Q: The target is a bacterial DUF3795 domain-containing protein.

Target sequence: MDRKVNCWEHRRCGREPGGARAAELGVCPAAVEGRLDGVHGGLNGGRACWAVEGTSCHKTLGAKFNDCLRCTFFGQVQEEEGRDFQLMAALRARLR

Starting minibinder sequence: NMSIKDHEQEFKNFLKKQGVDKKLARKLTNTFRKAAKAKESEISKYMDKVKSLADQIKDRDIKDDVKIFFMQHIRAVKKLRAKLKAALNN

Modelled complex:
């Protein structure tokens, strides 16, 4: 477990480019968000997916962001990055 | 490393640095203190309370970062409490 994984590897959603569900469900916006490439050591938005609009990997009764906060992958990235964890202000600055 | 009380103080300091209203910061800090003592199954309820309180903040980045910072430090506190509980039982 020494390699940092992207969200689609953790959740196995199949919505990365070329994934099993990408043709049916569309490519996940996080998987192709180049402005977040390298954040937390990820590929594109793969380790900052909570900042990318239009992702729908959670069953949502409220806003996407609140569901992402409870996601095990989000918690894993927070733990792995520690003091290097990037807050939303920094992530959104990259997206502007 | 950081104690449980240190995590609460970090959250308080973050709210002050972000310019969060004094009364609202007190409510958020009280929510943190209760969540730090709560069962794991209750964490989603405290996240909902943080969402409700943070929705009073107009700046979108500050609003979202209050929720992120809360969750980051609550997770750390829960891990520390689990380690302390295990150590006391041995």
């Amino acid at each position: 477990m020494d390699r940092k994984v992207n969200c689609w590897e953790h959740r196995r959603c199949g919505r990365e480019p070329g994934g099993a569900r990408a043709a049916e469900l569309g490519v996940c916006p996080a998987a192709v968000e180049g402005r977040l490439d390298g954040v937390h050591g990820g590929l594109n938005g793969g380790r900052a997916c909570w900042a990318v609009e239009g992702t729908s990997c959670h069953k949502t009764l409220g806003a996407k962001f609140n569901d992402c906060l409870r996601c095990t992958f989000f918690g894993q990235v927070q733990e792995e990055e520690g003091r290097d964890f990037q807050l939303m202000a920094a992530l959104r600055a990259r997206l502007r | 490393n950081m104690s449980i009380k240190d995590h609460e103080q970090e959250f308080k300091n973050f709210l002050k640095k972000q310019g969060v209203d004094k009364k609202l910061a007190r409510k958020l800090t009280n929510t943190f203190r209760k969540a730090a003592k709560a069962k794991e199954s209750e964490i989603s309820k405290y996240m909902d309370k943080v969402k409700s309180l943070a929705d009073q903040i107009k700046d979108r980045d500050i609003k979202d970062d209050v929720k992120i910072f809360f969750m980051q430090h609550i997770r750390a506190v829960k891990k520390l409490r689990a380690k302390l509980k295990a150590a006391l039982n041995n």

A: All structures and binding outcomes here are computed predictions, not measurements.

Q: What does Ile68Val do to the binder?

A: It is predicted to boost binding, and becomes the baseline. On binder helix 4, the smaller valine keeps isoleucine's contacts with target Phe65, Phe74, Phe85 and Leu87, loses Met88 and adds a backbone hydrogen bond to Gln78. Binder Phe69 and Gln72 also gain contacts, so less bulk may let the helix settle better against this hydrophobic patch.

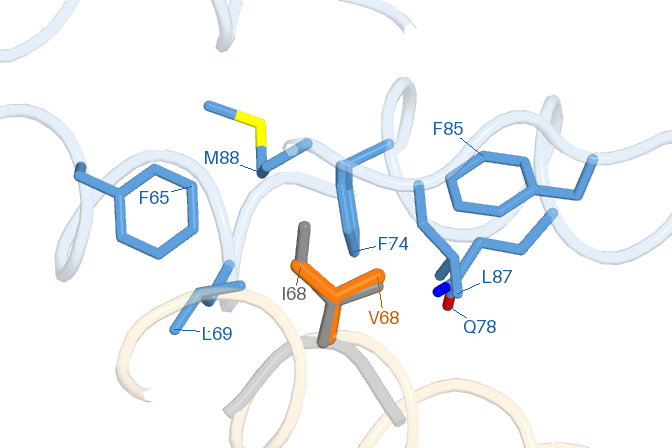
Ile68Val, with the old side chain gray, the new one orange, and target residues including Phe65, Phe74 and Phe85 blue. Only one of the repeated predictions is pictured each time, with dashes for its possible hydrogen bonds; the text follows the consensus of the predictions, so the two can differ.

Q: What about Arg75Phe?

A: This mutant is expected to be a weaker binder. Arginine, on helix 4, hydrogen-bonds to the target's Gln78 and Leu69 backbone. Phenylalanine rests against target Phe74, Gly75 and Gln78 but can make neither bond, which suggests that this spot favors a polar group.

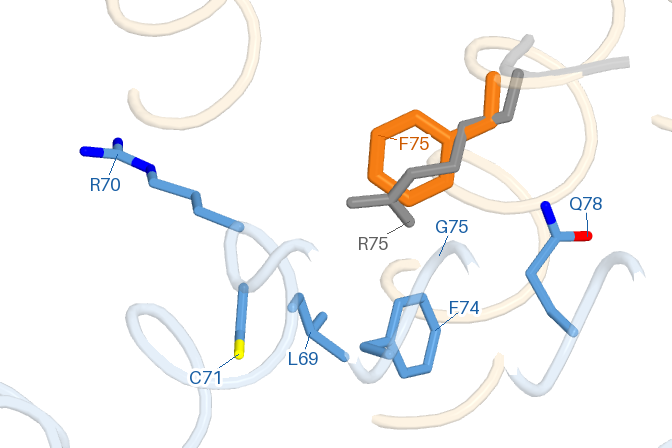
Arg75Phe beside target Leu69, Phe74, Gly75 and Gln78.

Q: How does Asp48Glu + Asp65Ala fare?

A: The pair is predicted to diminish binding. Position 48, on binder helix 3, loses its salt bridge to target Arg70. On helix 4, Asp65 hydrogen-bonds to the backbone of target Met88 and Ala89, whereas alanine only grazes Leu87. Either loss could be responsible.

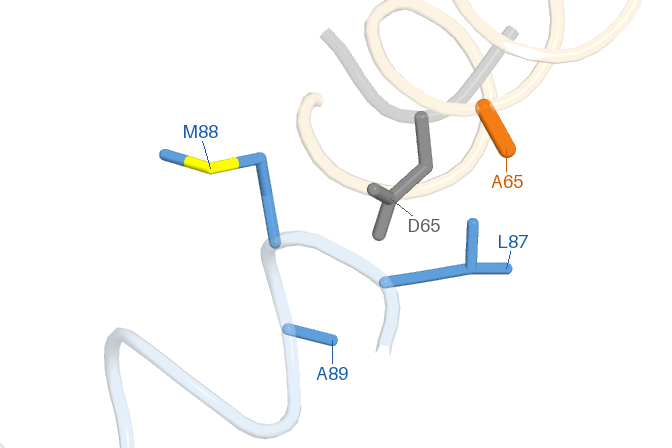
Asp65Ala beside target Leu87, Met88 and Ala89.

Q: And Phe69Trp?

A: A weaker binder is expected. Both rings lie against target Leu87 from helix 4, so the contacts do not explain the drop.

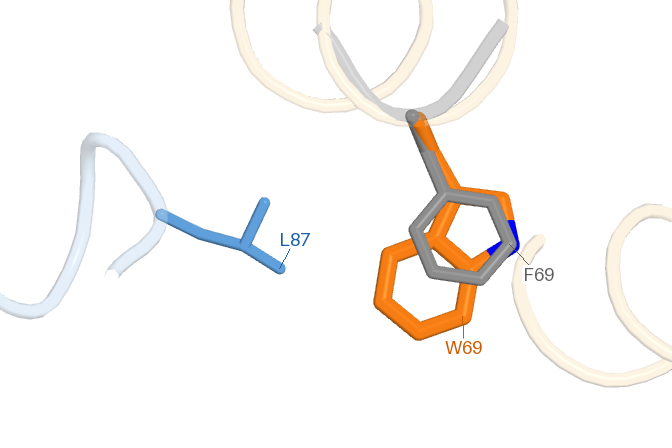
Phe69Trp next to target Leu87.

Q: What happens with Met47Asp + Arg60Gln?

A: Together they are predicted to diminish binding. Binder Met47, on helix 3, touches target Arg70, but the shorter aspartate finds no lasting partner despite its complementary charge. On helix 4, glutamine gives up the salt bridge from Arg60 to target Glu53 and only brushes Arg92. The two effects cannot be separated here.

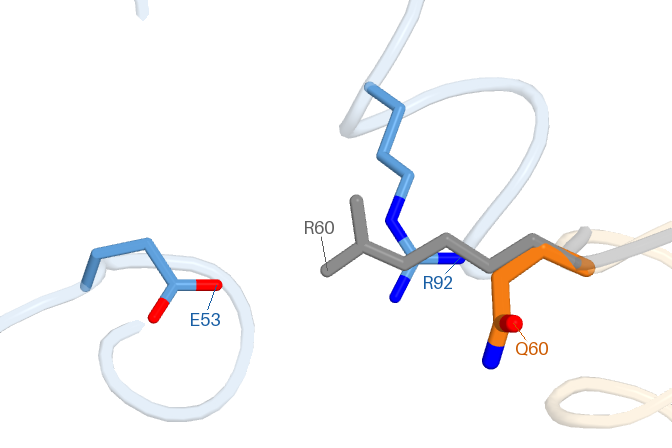
Arg60Gln with target Glu53 and Arg92.

Q: What is the effect of Phe14Asn + Ser44Ala?

A: Predicted binding is about the same, and the baseline stays. Position 14, on binder helix 1, lets go of target Leu87, and position 44, on helix 3, loses its hydrogen bond to target Arg70. Binder Asp48 also loses its salt bridge to that arginine, so these contacts appear dispensable.

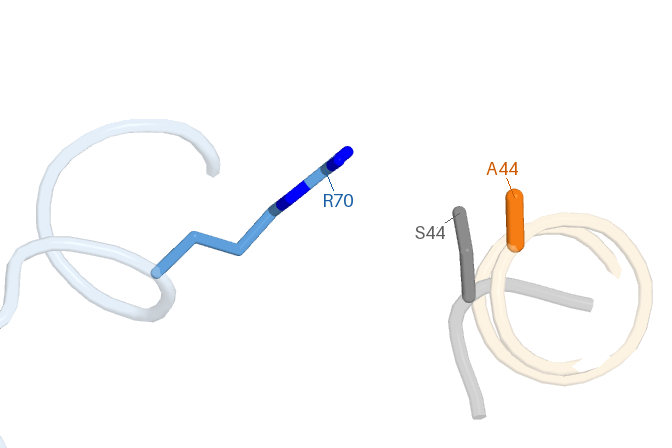
Ser44Ala near target Arg70.

Q: How about Ser44Glu + Asp64Phe?

A: This is expected to be a much weaker binder. Glutamate does not keep serine's hydrogen bond to target Arg70. On helix 4, Asp64 touches target Phe65 and Met88 and forms a salt bridge with Arg92. Phenylalanine adds contacts with target Trp50, Leu69 and Phe74 but forfeits the bridge, and the extra hydrophobic contact apparently cannot offset the polar losses.

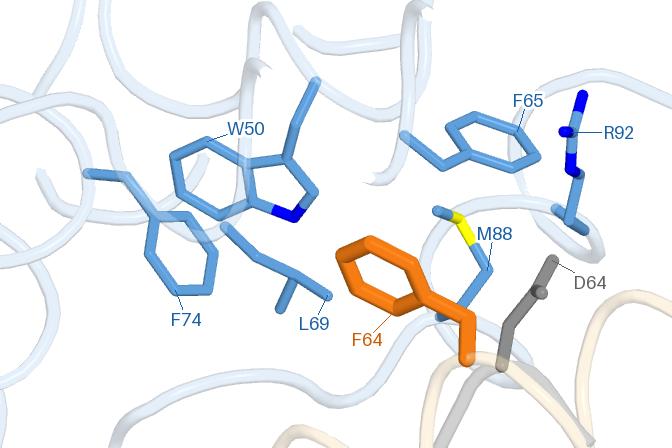
Asp64Phe among target Trp50, Phe65, Met88 and Arg92.

Q: What comes of Asp48Trp + Asp65Leu?

A: These replacements are predicted to diminish binding sharply. The mutant cannot be placed reliably on the target, so its contacts are unknown. Chemically, tryptophan cannot reproduce the salt bridge to target Arg70, nor can leucine's side chain hydrogen-bond to the target backbone at Met88 and Ala89.

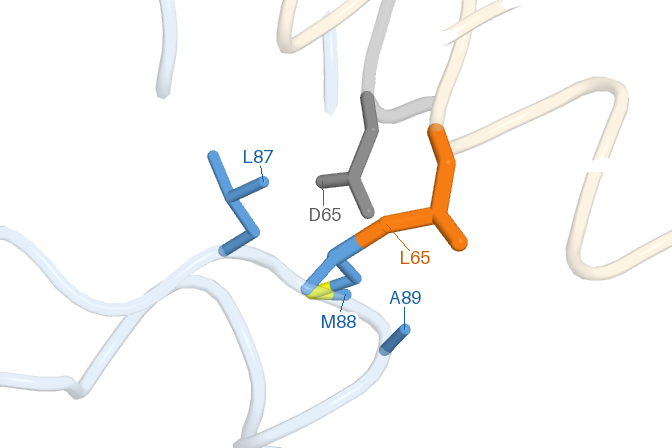
Asp65Leu with target Leu87, Met88 and Ala89.

Q: And Ser44Asp alone?

A: Little change in binding is predicted, so it is not carried forward. Aspartate lies against target Arg70 and turns serine's hydrogen bond into a salt bridge, with no evident benefit.

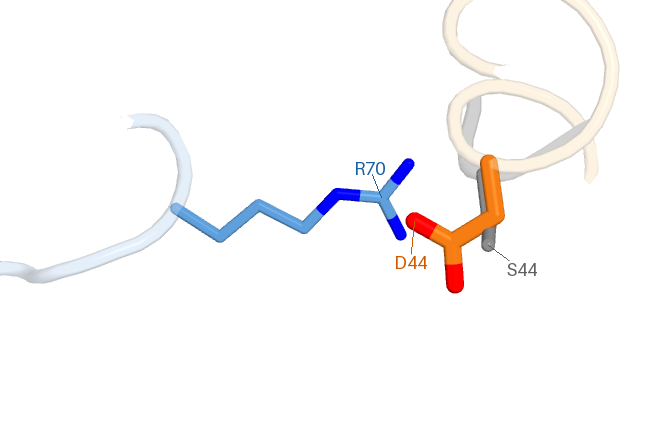
Ser44Asp beside target Arg70.

Q: Where does Asp64Glu + Gln72Pro land?

A: A far weaker binder is expected. Glutamate keeps aspartate's partners, including target Arg92. Binder Gln72 touches target Gln78 and Phe85 and hydrogen-bonds to the Gly82 backbone, while proline touches only Phe74 and Gln78. Binder Arg75 also loses its bond to target Gln78. Proline may distort helix 4, although this pair does not isolate it.

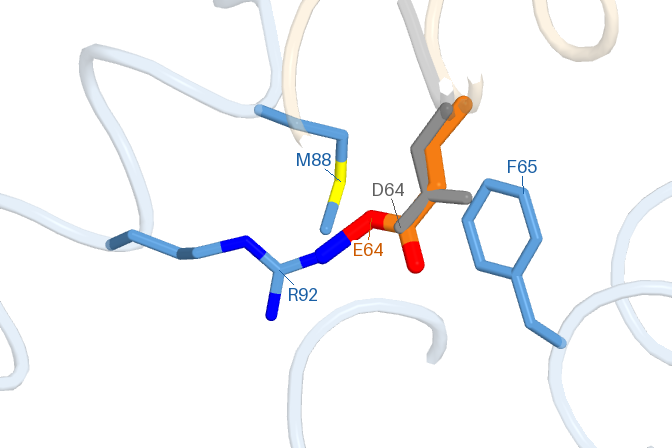
Asp64Glu with target Phe65, Met88 and Arg92.

Q: What does Asp65Leu + Gln72Asp do?

A: It is predicted to diminish binding greatly, and no dependable bound arrangement emerges. Both original residues hydrogen-bond to the target's backbone. Leucine's side chain cannot do so, and aspartate is shorter than glutamine and lacks its amide donor, so both attachments may fail.

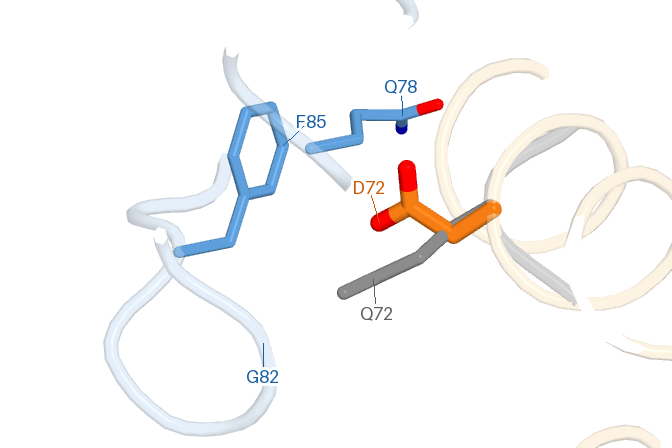
Gln72Asp, laid onto the baseline's pose, near target Gln78, Gly82 and Phe85.

Q: How does Asp64Lys + Arg75Met compare with the baseline?

A: It is expected to be a much weaker binder, with a placement too uncertain to read contacts from. Lysine puts a positive charge where aspartate pairs with target Arg92, which could cause repulsion. Methionine lacks the groups that arginine uses to bond to target Leu69 and Gln78.

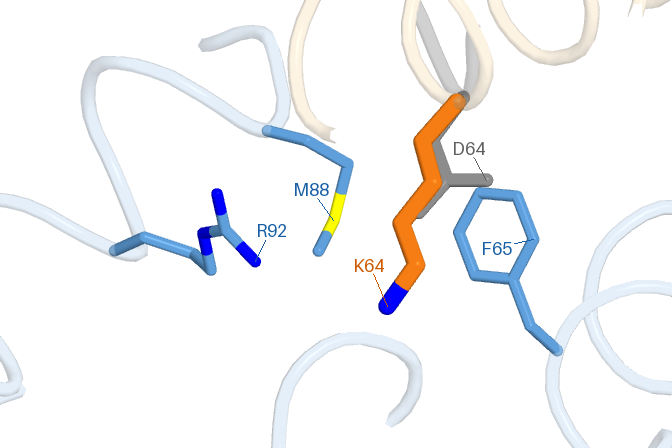
Asp64Lys near target Phe65, Met88 and Arg92.

Q: What about Lys67His + Gln72Trp?

A: This helix 4 pair is predicted to diminish binding substantially. Histidine keeps lysine's contact with target Leu69. Tryptophan covers target Gln78, Gly82 and Phe85 but lacks glutamine's hydrogen bond to the backbone there. Binder Phe14 and Lys51 lose contacts too, perhaps because the bulky ring shifts the binder.

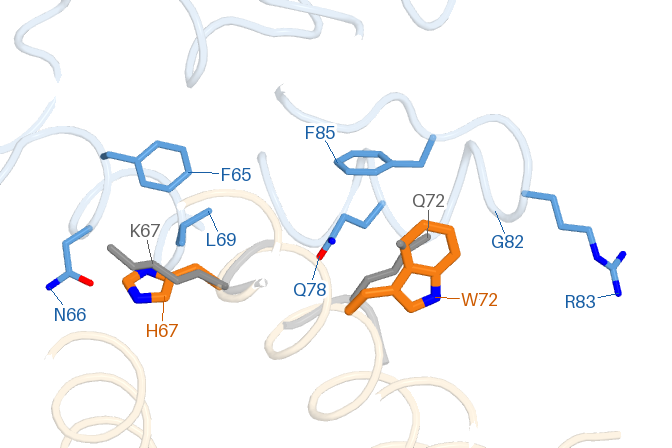
Lys67His + Gln72Trp with target residues including Leu69, Gln78, Gly82 and Phe85.

Q: And Arg60Val + Gln72Asp?

A: The mutant is expected to be a far weaker binder. Valine loses the salt bridge to target Glu53 and hardly reaches Arg92. Aspartate keeps contact with target Gln78 but not Gly82 or Phe85. Loosening two separate parts of helix 4 may account for the size of the drop.

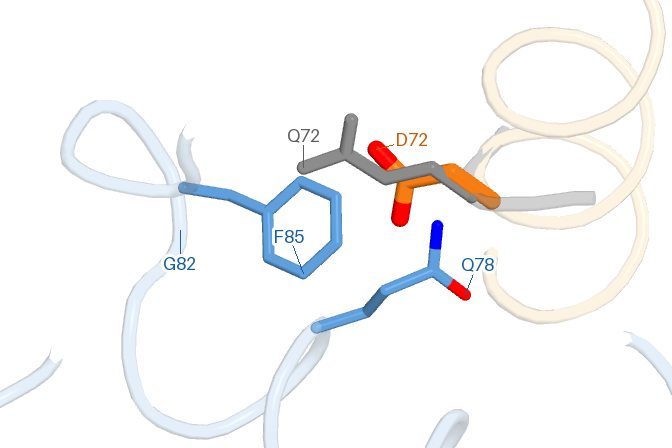
Gln72Asp beside target Gln78, Gly82 and Phe85.

Q: What happens with Ser44Asn?

A: Predicted binding is essentially unchanged, and the baseline keeps serine. Asparagine only skims target Arg70, again suggesting that serine's hydrogen bond contributes little.

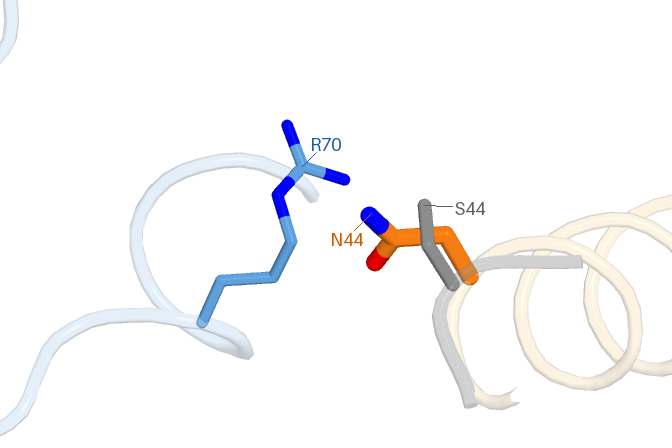
Ser44Asn next to target Arg70.

Q: How does Met47Glu + Phe69Val fare?

A: It is expected to be a stronger binder, and both replacements join Val68 in the baseline. Glutamate turns methionine's simple contact with target Arg70 into a salt bridge, plausibly because it reaches farther than aspartate does here. Valine still touches target Leu87, although binder Val68 loses that contact and binder Gln72 leaves target Phe85. Neither replacement can be credited alone.

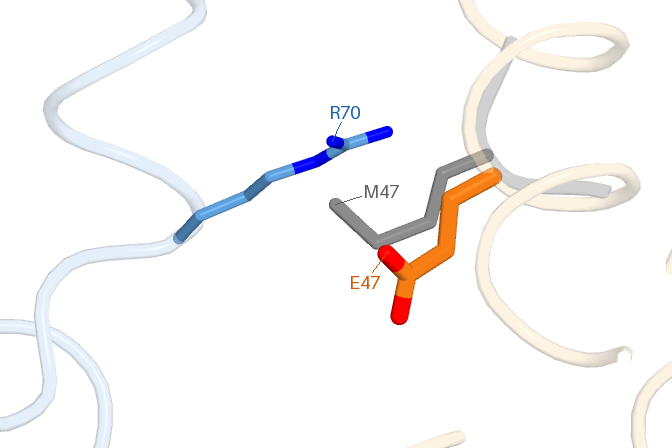
Met47Glu beside target Arg70.

Q: What is the effect of Lys51Phe + Arg75Gln?

A: The pair is predicted to boost binding, making this mutant the baseline. On helix 3, Lys51 hydrogen-bonds to the backbone of target Asn66 but sits near the like-charged Arg70. Phenylalanine trades that bond and possible repulsion for a ring lying against target Asn66, Leu69 and Arg70. Glutamine loses arginine's bond to the target's Leu69 backbone but, unlike phenylalanine at position 75, keeps the one to Gln78. Either replacement could drive the gain.

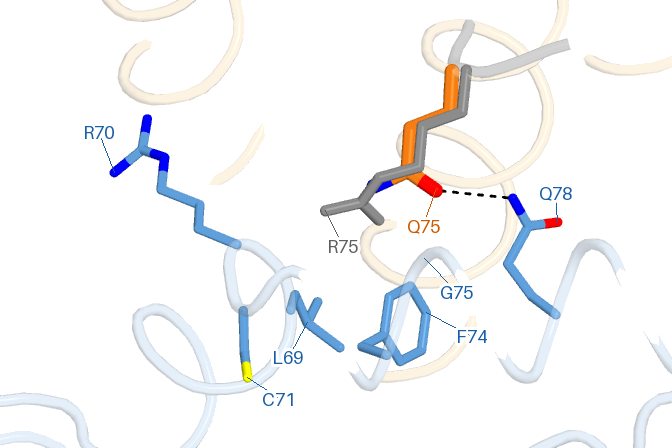
Arg75Gln with target Leu69, Gly75 and Gln78.

Q: What comes of Glu47Ile + Asp65Gly?

A: A weaker binder is expected. Isoleucine touches target Arg70 without glutamate's salt bridge. Glycine gives up all of aspartate's contacts with target Leu87, Met88 and Ala89, and may also make helix 4 less stable. Both replacements could contribute.

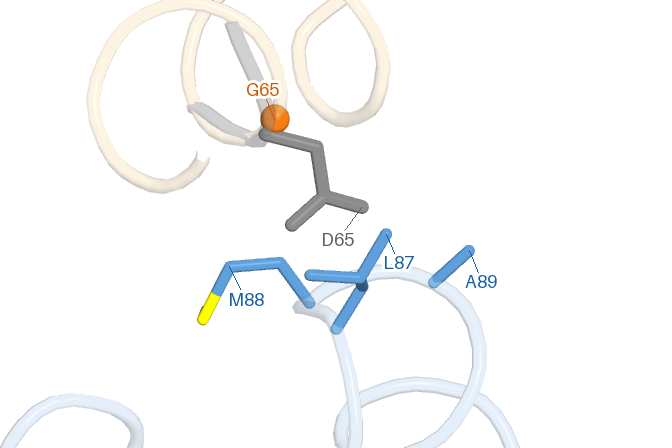
Asp65Gly near target Leu87, Met88 and Ala89.

Q: And Ser44Asn + Gln72Met?

A: Binding is predicted to stay about level, so the baseline stands. Binder position 44 now bonds to target Arg70 through its backbone, which asparagine preserves. Glutamine here touches only target Gln78, and methionine adds Phe85. Binder Val68 loses that same partner, so the changes may cancel.

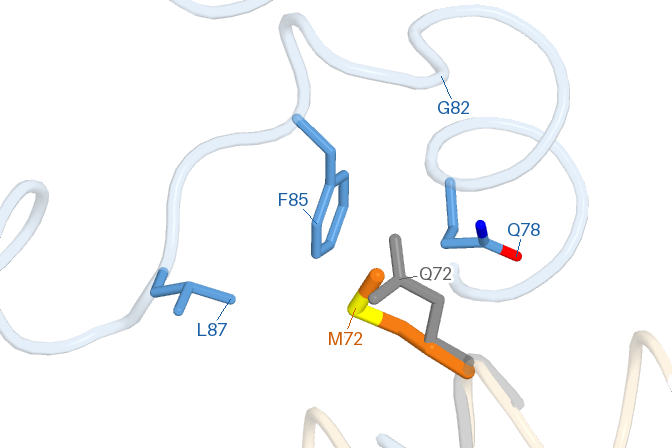
Gln72Met among target Gln78, Gly82, Phe85 and Leu87.

Q: Which design is best overall?

A: The one carrying Met47Glu + Lys51Phe + Ile68Val + Phe69Val + Arg75Gln. It is expected to be a much stronger binder than the starting design, and its interface is modelled with confidence.

Its sequence: NMSIKDHEQEFKNFLKKQGVDKKLARKLTNTFRKAAKAKESEISKYEDKVFSLADQIKDRDIKDDVKVVFMQHIQAVKKLRAKLKAALNN

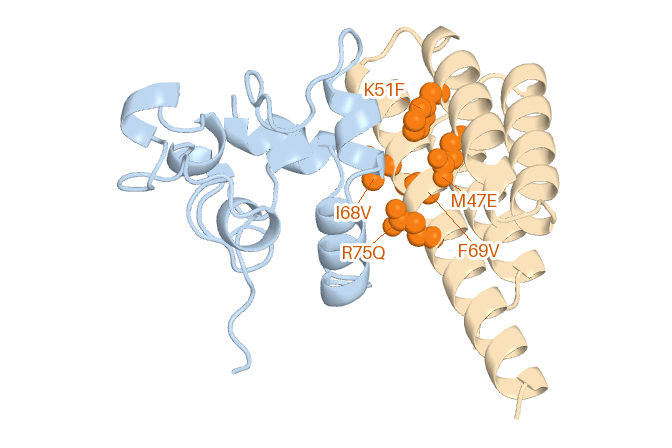
The whole final complex, with the target pale blue, the binder pale orange, and side chains that differ from the start as orange spheres.

Q: What does this target want from a binder?

A: The predictions favor a helix 4 that combines compact hydrophobic residues with polar anchors. Valine at binder position 68 suits the target's Phe65, Phe74 and Phe85 patch, and position 69 accommodates valine while tryptophan is disfavored. The favored designs keep binder Arg60 paired with target Glu53, binder Asp64 with target Arg92, and binder Asp65 with the target backbone at Met88 and Ala89, although the evidence for all three comes from double replacements. Position 75 appears to need a hydrogen-bonding partner for target Gln78, such as glutamine.

On helix 3, the predictions favor surrounding target Arg70 with glutamate at binder position 47 and phenylalanine at 51, again on paired evidence. Position 44 tolerates several small side chains.

The replacements to avoid are those that strip the charge from binder positions 60, 64 or 65, or put phenylalanine at 75. Position 72 accepts glutamine or methionine, whereas every mutant with proline, aspartate or tryptophan there is expected to be a much weaker binder.